Mutating a nanobody against FlgN

The target was the flagellar biosynthesis protein FlgN from Sphingomonadales: MVSELVDLVQSLAALMREETEMLRTGGRFGGIHEIAGAKARLVGALESRTAELDRIDSNWLDALEPDAKADLTVALGELKDASGPNAEALARQIDLTTEMMAAVTAEAKRITGTRHSVYGARGDLSRIDLPTPISHNSHY

The starting nanobody, numbered sequentially along its chain, was: QLQLVESGGGLVQAGGSMRLSCAASRNIIDYKLGWHRQAPGKQRELVAKIAYSKTIYADSVKGRFTISRDNTKNTVYLQMNSLKVEDTAVYYCAARNYISGQSYWGQGTQVTVSS

Structure prediction before any mutation:
Amino acid sequence: MVSELVDLVQSLAALMREETEMLRTGGRFGGIHEIAGAKARLVGALESRTAELDRIDSNWLDALEPDAKADLTVALGELKDASGPNAEALARQIDLTTEMMAAVTAEAKRITGTRHSVYGARGDLSRIDLPTPISHNSHY
Amino acid sequence: QLQLVESGGGLVQAGGSMRLSCAASRNIIDYKLGWHRQAPGKQRELVAKIAYSKTIYADSVKGRFTISRDNTKNTVYLQMNSLKVEDTAVYYCAARNYISGQSYWGQGTQVTVSS
């Protein structure tokens, strides 16, 4: 039923806004894996419901009454509006994690005497020059 | 299996306020949650629903009642302000899983509003 689809779209938008706020509160990752999992499941439910509607009537979208189409359009707009800030917050979290991994790698290299990474906090983990005594087993 | 336990009900004067709580036995992240009520001799009716930050209210309670949820405490709340005698009912917490569609109900808590 289309009302259930509208509800799922609105729920996903609301979930994205909640995820965005959790990410923006800085370093408080309690529950972030749970909400990311819920987001994936909700996206799956949305895809499944859409596929069900398509299977029953491949023209279901065109057959909507004007009020139902308006409701869906508003819900999709809300989802779009939530998606931009959510993507920005996720991208910032990925950058922070990458910087942390680079710092950990650099400290491990300093302790073991291997060559220091040439990339900074923003960059990807740099290629580790050989010889690396860490668990890569590069003797050969 | 989700278990829901309501608390916070009791006697309150008209014009007063009361907050109901509903504790869930497990994580509520995948659930739409709500409050329903049943007055003596009446059918059970929806009071409020919440899906993450999205809320819906019955017309009779709009502007007076506020539903909220705290996923870290697995709890949903109903803040009831400007209470009227007609709000007297047993209030039930309800949950529905978004994925399976399975519904769960609490045992209810009595709210009595005296004039």
């Amino acid at each position: 039923m289309v009302s259930e689809l509208v509800d799922l779209v609105q729920s996903l938008a609301a979930l994205m806004r909640e995820e965005t706020e959790m990410l923006r509160t800085g370093g408080r990752f309690g529950g972030i894996h749970e909400i990311a999992g819920a987001k994936a499941r909700l996206v799956g439910a949305l895809e499944s419901r859409t596929a069900e509607l398509d299977r029953i009537d491949s023209n279901w979208l065109d057959a909507l009454e004007p009020d139902a189409k308006a409701d869906l359009t508003v819900a999709l707009g809300e989802l779009k509006d939530a998606s931009g800030p959510n993507a920005e917050a996720l991208a910032r979290q990925i950058d922070l994690t990458t910087e942390m991994m680079a710092a950990v790698t650099a400290e491990a290299k300093r302790i073991t005497g291997t060559r220091h990474s040439v990339y900074g906090a923003r960059g990807d983990l740099s290629r580790i020059d050989l010889p690396t005594p860490i668990s890569h087993n590069s003797h050969y | 299996q989700l278990q829901l336990v309501e608390s916070g009900g009791g006697l309150v004067q008209a014009g007063g306020s009361m907050r109901l709580s509903c504790a869930a036995s497990r994580n509520i992240i995948d659930y739409k949650l709500g409050w329903h009520r049943q007055a003596p001799g009446k059918q059970r009716e929806l009071v409020a629903k919440i899906a993450y930050s999205k809320t819906i209210y019955a017309d009779s309670v709009k502007g007076r009642f506020t539903i909220s949820r705290d996923n870290t405490k697995n709890t949903v709340y109903l803040q009831m302000n400007s209470l009227k005698v007609e709000d007297t009912a047993v209030y039930y917490c309800a949950a529905r899983n978004y994925i399976s569609g399975q519904s769960y109900w609490g045992q209810g808590t009595q709210v009595t509003v005296s004039s």

All structures and binding changes described here were computed predictions, not experimental observations.

1. Y52->S/Y98->N was predicted to bind far worse than the starting nanobody, which remained the parent sequence. The binder's Y52, in CDR2, had rested against target residues S11, A14, L15 and L42, while its Y98, in CDR3, met target S11 and L42. With two small polar side chains instead, the candidate had no reliable placement, probably because too much nonpolar contact was lost.

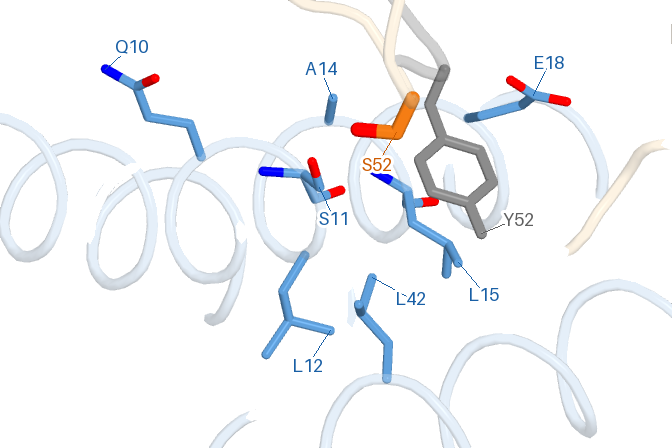
Y52->S overlaid on the parent's pose near target S11, A14, L15 and L42, with the old side chain gray, the new one orange and target residues blue. Throughout, dashed lines are the polar contacts of just the one model drawn; only those that persist from model to model count as bonds in the text.

2. The candidate Y52->H/R96->K was also predicted to bind far worse. Histidine kept a ring at position 52, though a smaller and more polar one, and R96 in CDR3 had only grazed target D7. No clear binding mode emerged, and the effects of the two mutations could not be separated.

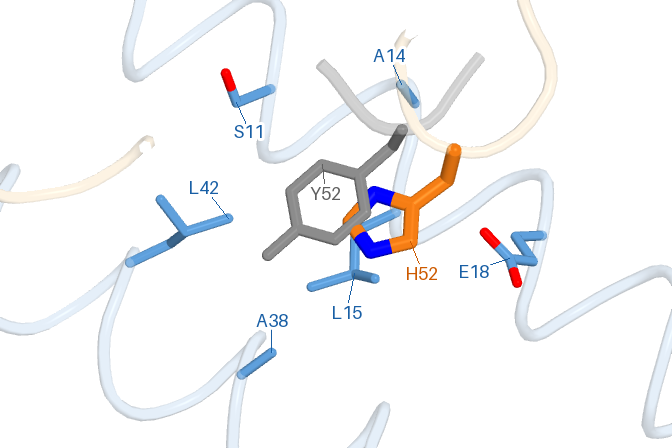
Y52->H beside target S11, A14, L15 and L42.

3. With Y52->N alone, predicted binding was again much worse, and the docking was uncertain. This single mutation showed that the tyrosine mattered in its own right. Asparagine was probably too short and polar to cover the patch formed by target A14, L15 and L42.

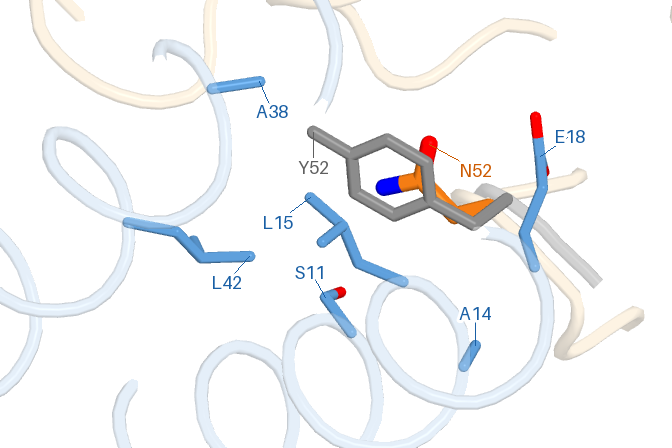
Y52->N overlaid on the parent's pose, facing target A14, L15 and L42.

4. D30->L, in CDR1, gave a candidate predicted to bind far worse. The aspartate had lain against target R41 and formed a salt bridge with it. Leucine has a similar shape but no charge, so the lack of a convincing complex suggested that the charge pairing was important.

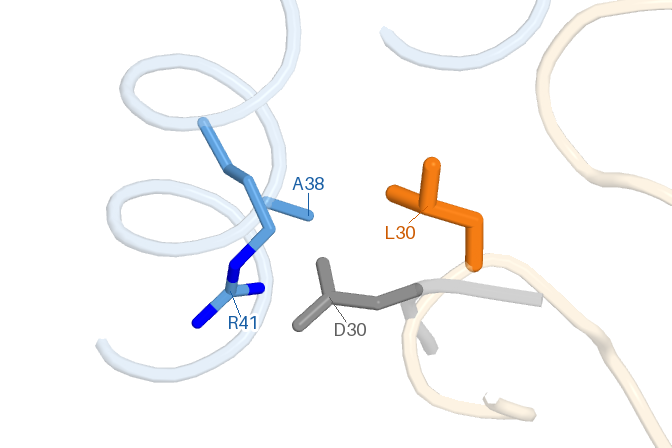
D30->L next to target A38 and R41.

5. L33->M, also in CDR1, was predicted to bind better and entered the parent sequence. Neither side chain kept up any contact with the target, but the binder's R69 gained a salt bridge to target E18. Methionine may have adjusted how the nanobody sat, although local contacts did not explain the gain.

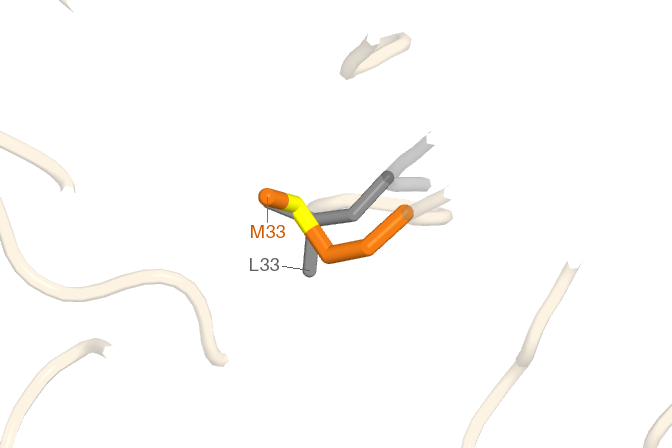
L33->M, with no target residue close enough to be drawn.

6. K32->N/Y52->M was predicted to bind much worse than the new parent sequence and could not be placed with confidence. In CDR1, K32 had formed a salt bridge with target D7, while Y52 had covered target A14, L15, E18 and L42. Losing either the charge or the flat ring could have been responsible.

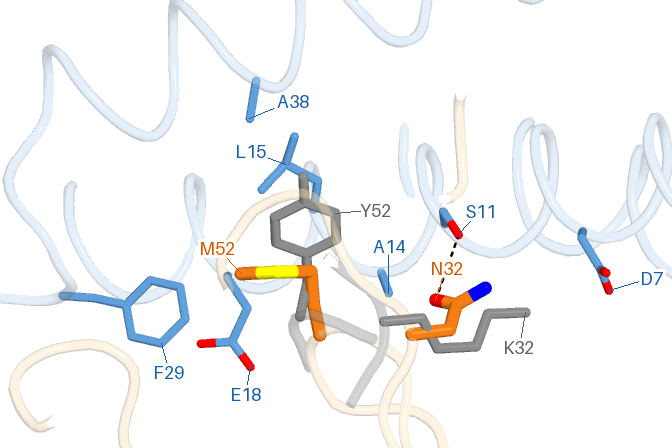
K32->N/Y52->M among target D7, S11, A14, L15 and E18.

7. K54->Y, in CDR2, made predicted binding worse. The lysine had paired with target E78 in a salt bridge, which neutral tyrosine could not reproduce. That may explain the decline, but the modelled complex was too uncertain to show what the ring touched instead.

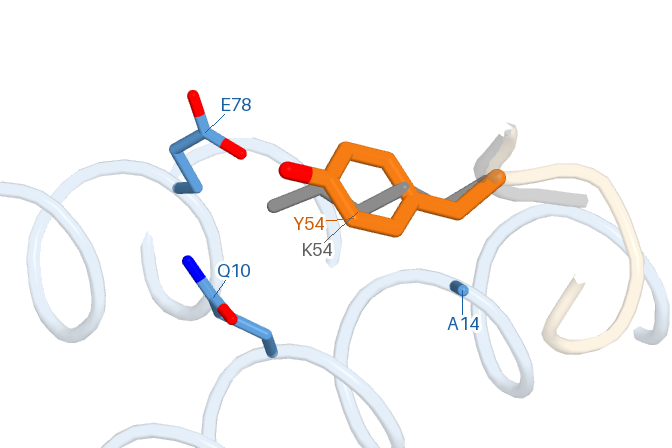
K54->Y near target Q10, A14 and E78.

8. For A51->G/Y98->M, the prediction was far worse binding, with no dependable structure for the complex. A51 in CDR2 had only brushed target A14, whereas Y98 had sat against target S11 and L42. Glycine may have loosened its loop, or flexible methionine may have filled the tyrosine's space poorly.

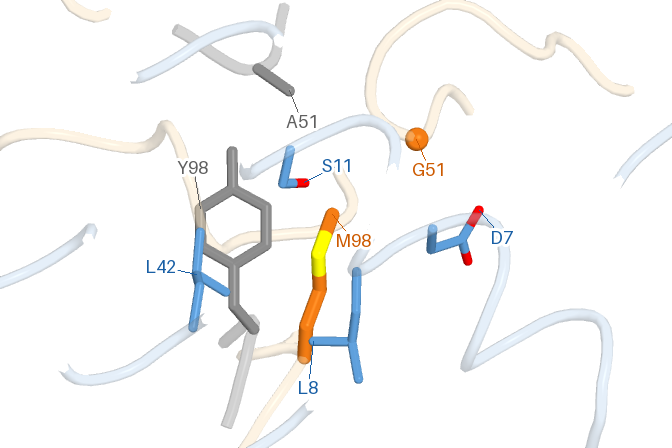
A51->G/Y98->M with target D7, L8, S11 and L42.

9. The CDR3 pair I99->V/Q102->D was predicted to bind about as well as the parent sequence and was not kept. I99 had pressed against target R41, while the shorter valine only just reached R41 and A45. Position 102 had no lasting contact with either side chain, so both mutations appeared to be tolerated.

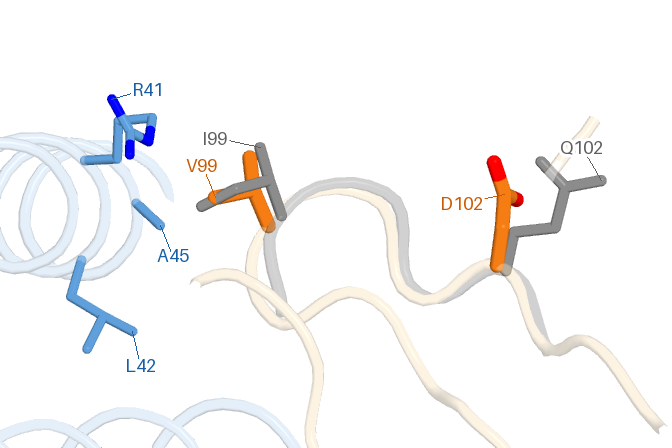
I99->V/Q102->D with target R41, L42 and A45.

10. I29->Y/S53->R was predicted to bind far worse. I29 in CDR1 had lightly touched target E34, A38 and R41. S53 in CDR2 had hydrogen-bonded to the backbone of target A14 and, through its own backbone, to target E18. The candidate found no clear orientation, perhaps because one or both larger side chains crowded the target helices.

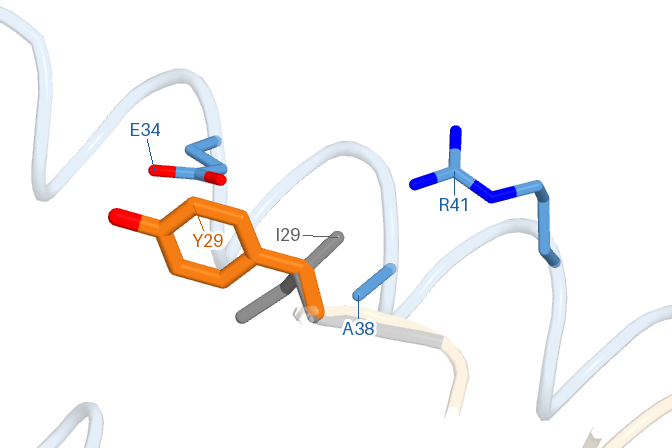
I29->Y overlaid on the parent's pose beside target E34, A38 and R41.

11. Combining mutations as D30->I/K54->Y led to much worse predicted binding and an uncertain complex. The pair removed the charges behind two salt bridges, from binder D30 to target R41 and from binder K54 to target E78. The result agreed with the earlier single mutations at these positions.

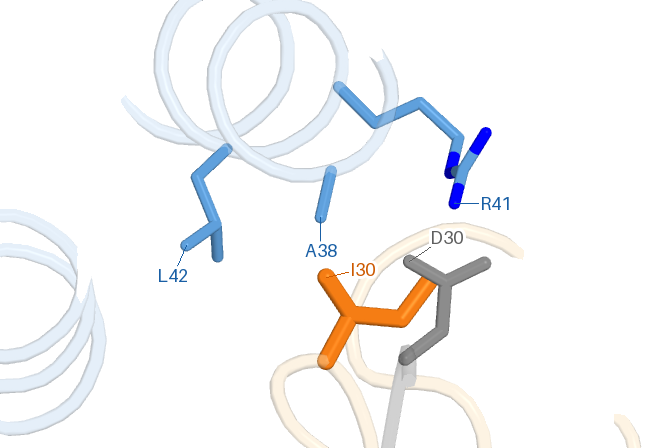
D30->I facing target A38, R41 and L42.

12. Y98->L/S100->T, both in CDR3, was predicted to bind far better and became the parent sequence. L98 preserved the contacts with target S11 and L42, and T100 just reached target R49, where serine had made no steady contact. Elsewhere, the binder's Y52 regained its contact with target S11, and its R96 formed salt bridges with target E4 and D7. Compact leucine may have let the loop settle closer to this acidic stretch, though neither mutation was tested alone.

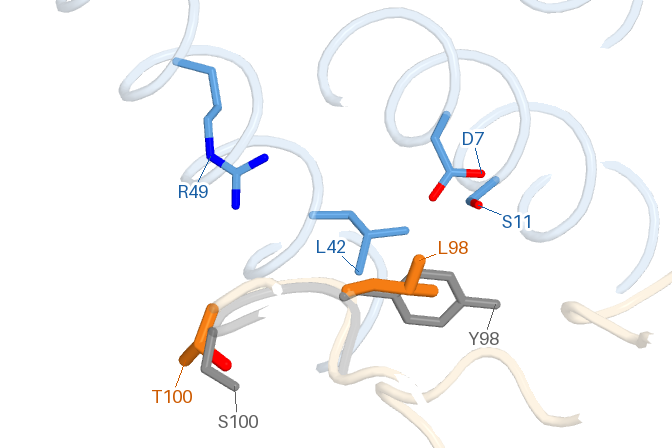
Y98->L/S100->T beside target D7, S11, L42 and R49.

13. Predicted binding was far worse for Y52->I/S53->N, which lacked a trustworthy placement. Y52 had spanned target S11, A14, L15, E18 and L42, and S53 had supplied hydrogen bonds to target A14 and E18. Branched isoleucine probably could not match the ring's reach, and asparagine may have been too large for the serine's niche.

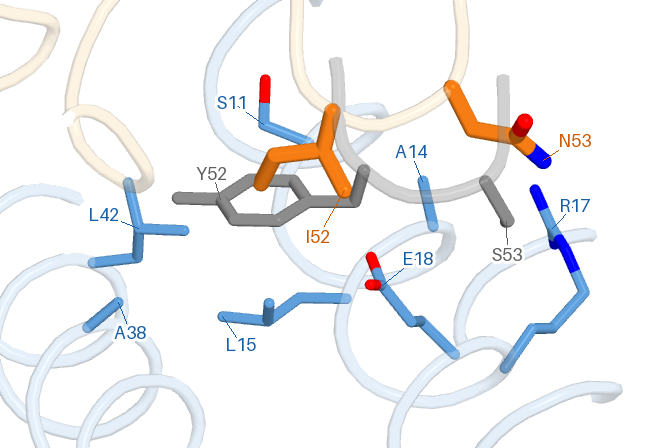
Y52->I/S53->N against target S11, A14, L15, E18 and L42.

14. L98->W/I99->F was likewise predicted to bind much worse. L98 had fitted against target S11 and L42, while I99 had lain along target R41, L42 and A45, its backbone hydrogen-bonded to target R49. Two aromatic rings plausibly overfilled this space, although no reliable complex was available to confirm it.

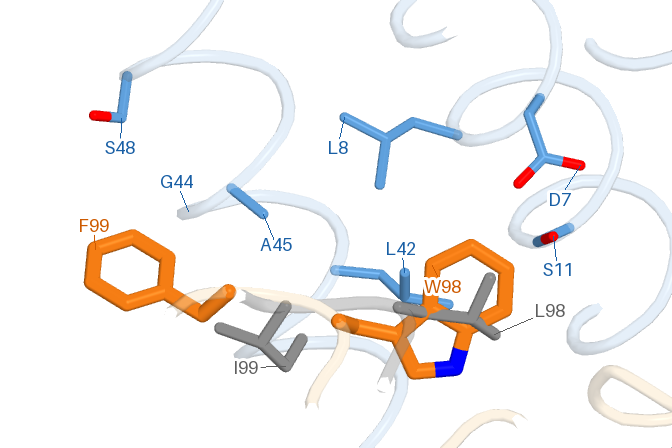
L98->W/I99->F near target L8, S11, L42 and A45.

15. R96->P/L98->F produced a candidate predicted to bind far worse. F98 still met target S11 and L42, but proline gave up the salt bridges from position 96 to target E4 and D7, and the binder's Y52 lost contact with target S11. The missing charge was a likely cause, though proline's rigidity or phenylalanine's bulk could have contributed.

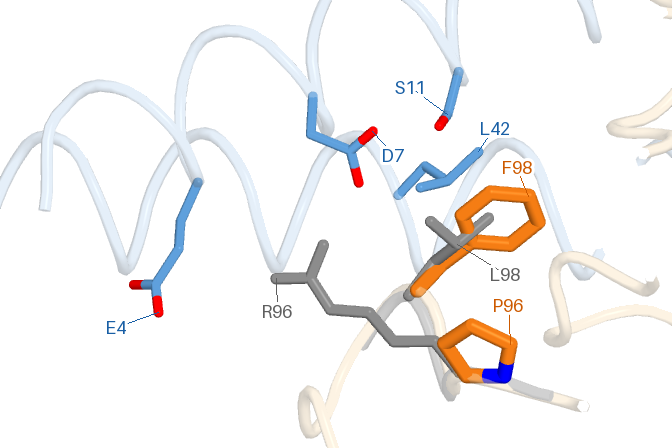
R96->P/L98->F with target E4, D7, S11 and L42.

16. I29->W/K54->M left predicted binding essentially unchanged, so the parent sequence stayed. Both original residues had made only glancing contacts in this parent. W29 now lay against target G31, E34 and I35, and M54 against target Q10, but the binder's N27 lost its hydrogen bond to target E34. The gains and the loss may have cancelled.

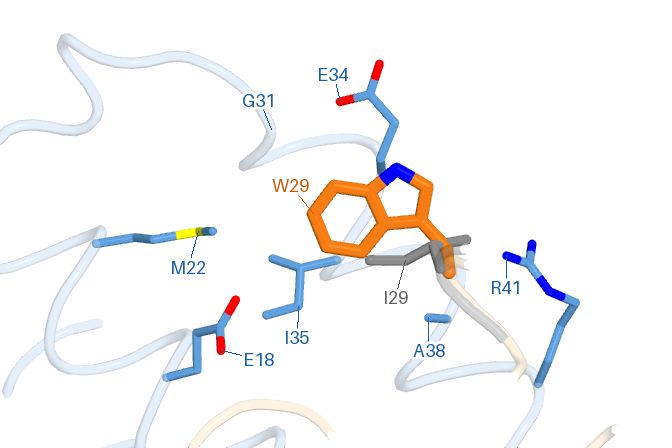
I29->W beside target G31, E34 and I35.

17. K32->L/K54->Y was predicted to bind better and was carried forward. L32 rested against target D7 in place of the old salt bridge, and the binder's K49 took over the pairing with D7. Where K54 had skimmed target Q10, A14 and E78, Y54 hydrogen-bonded to target D7 and lay across D7, Q10 and S11. The binder's R96 and L98 added packing with target E4 and L8, respectively, although its Y52 left target E18 and its S53 lost its hydrogen bonds. K54->Y had been unfavorable in candidate 7, so its effect probably depended on L32 or on the intervening CDR3 mutations.

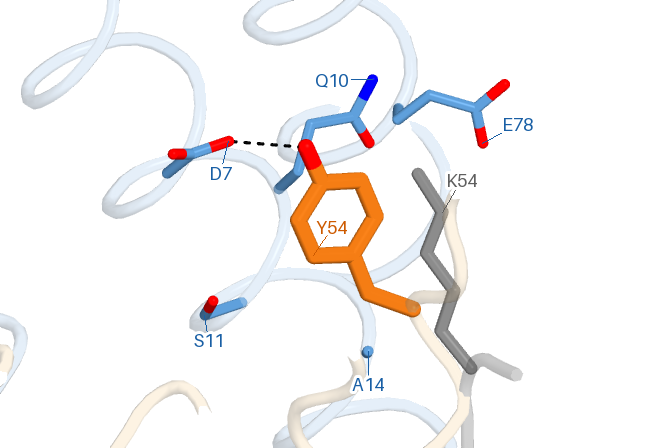
K54->Y among target D7, Q10, S11, A14 and E78.

18. With N27->Y/S53->H, the nanobody was predicted to bind far worse. Y27 in CDR1 kept a hydrogen bond to target E34, and H53 leaned on target E18, which the serine had only brushed. The binder's Y54 shifted off target D7 toward Q10 and A14, while its R96 gained a salt bridge to D7. Histidine may have displaced CDR2, but these mixed changes did not explain so large a decline.

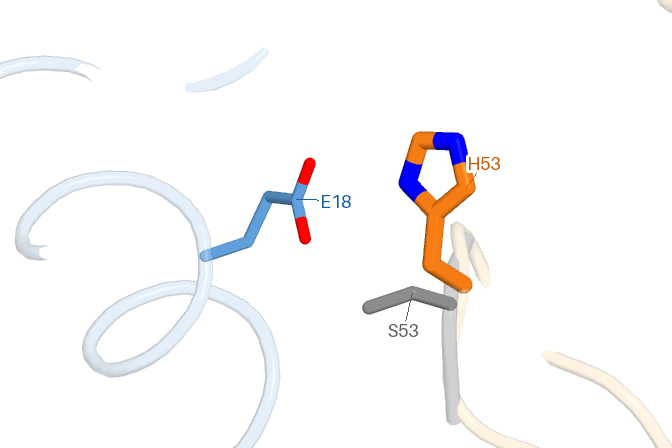
S53->H beside target E18, with the old binder overlaid on the new pose.

The best design overall was candidate 17, which carried K32->L/L33->M/K54->Y/Y98->L/S100->T. It had a confidently modelled interface and was predicted to bind far better than the starting nanobody.

Its sequence was: QLQLVESGGGLVQAGGSMRLSCAASRNIIDYLMGWHRQAPGKQRELVAKIAYSYTIYADSVKGRFTISRDNTKNTVYLQMNSLKVEDTAVYYCAARNLITGQSYWGQGTQVTVSS

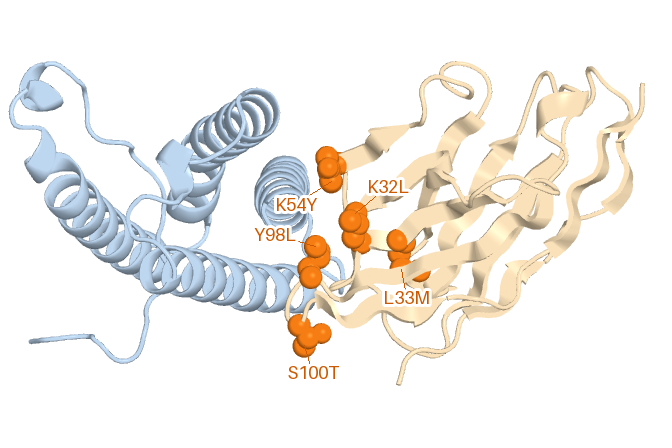
The whole final complex, with the target pale blue, the binder pale orange and the side chains that differ from the start as orange spheres.

Overall, the predictions favored a binder with a nonpolar center and charged partners around it. At the center, they favored tyrosine at position 52 over target A14 and L15, leucine at 98 against target L8, S11 and L42, and an aliphatic residue such as isoleucine at 99 along target R41, L42 and A45. Around these, they favored acidic D30 opposite target R41, and basic R96 and K49 opposite target E4 and D7. The binder's Y54 suited the surface at target D7, Q10 and S11 when accompanied by L32 and the CDR3 mutations, and its M33 seemed to help indirectly.

The predictions argued against replacing the binder's Y52 or making its D30 hydrophobic. Candidates with larger residues at binder position 53, proline at 96, or tryptophan or phenylalanine at 98 were also predicted to bind far worse, although each carried a second mutation that could have shared the blame.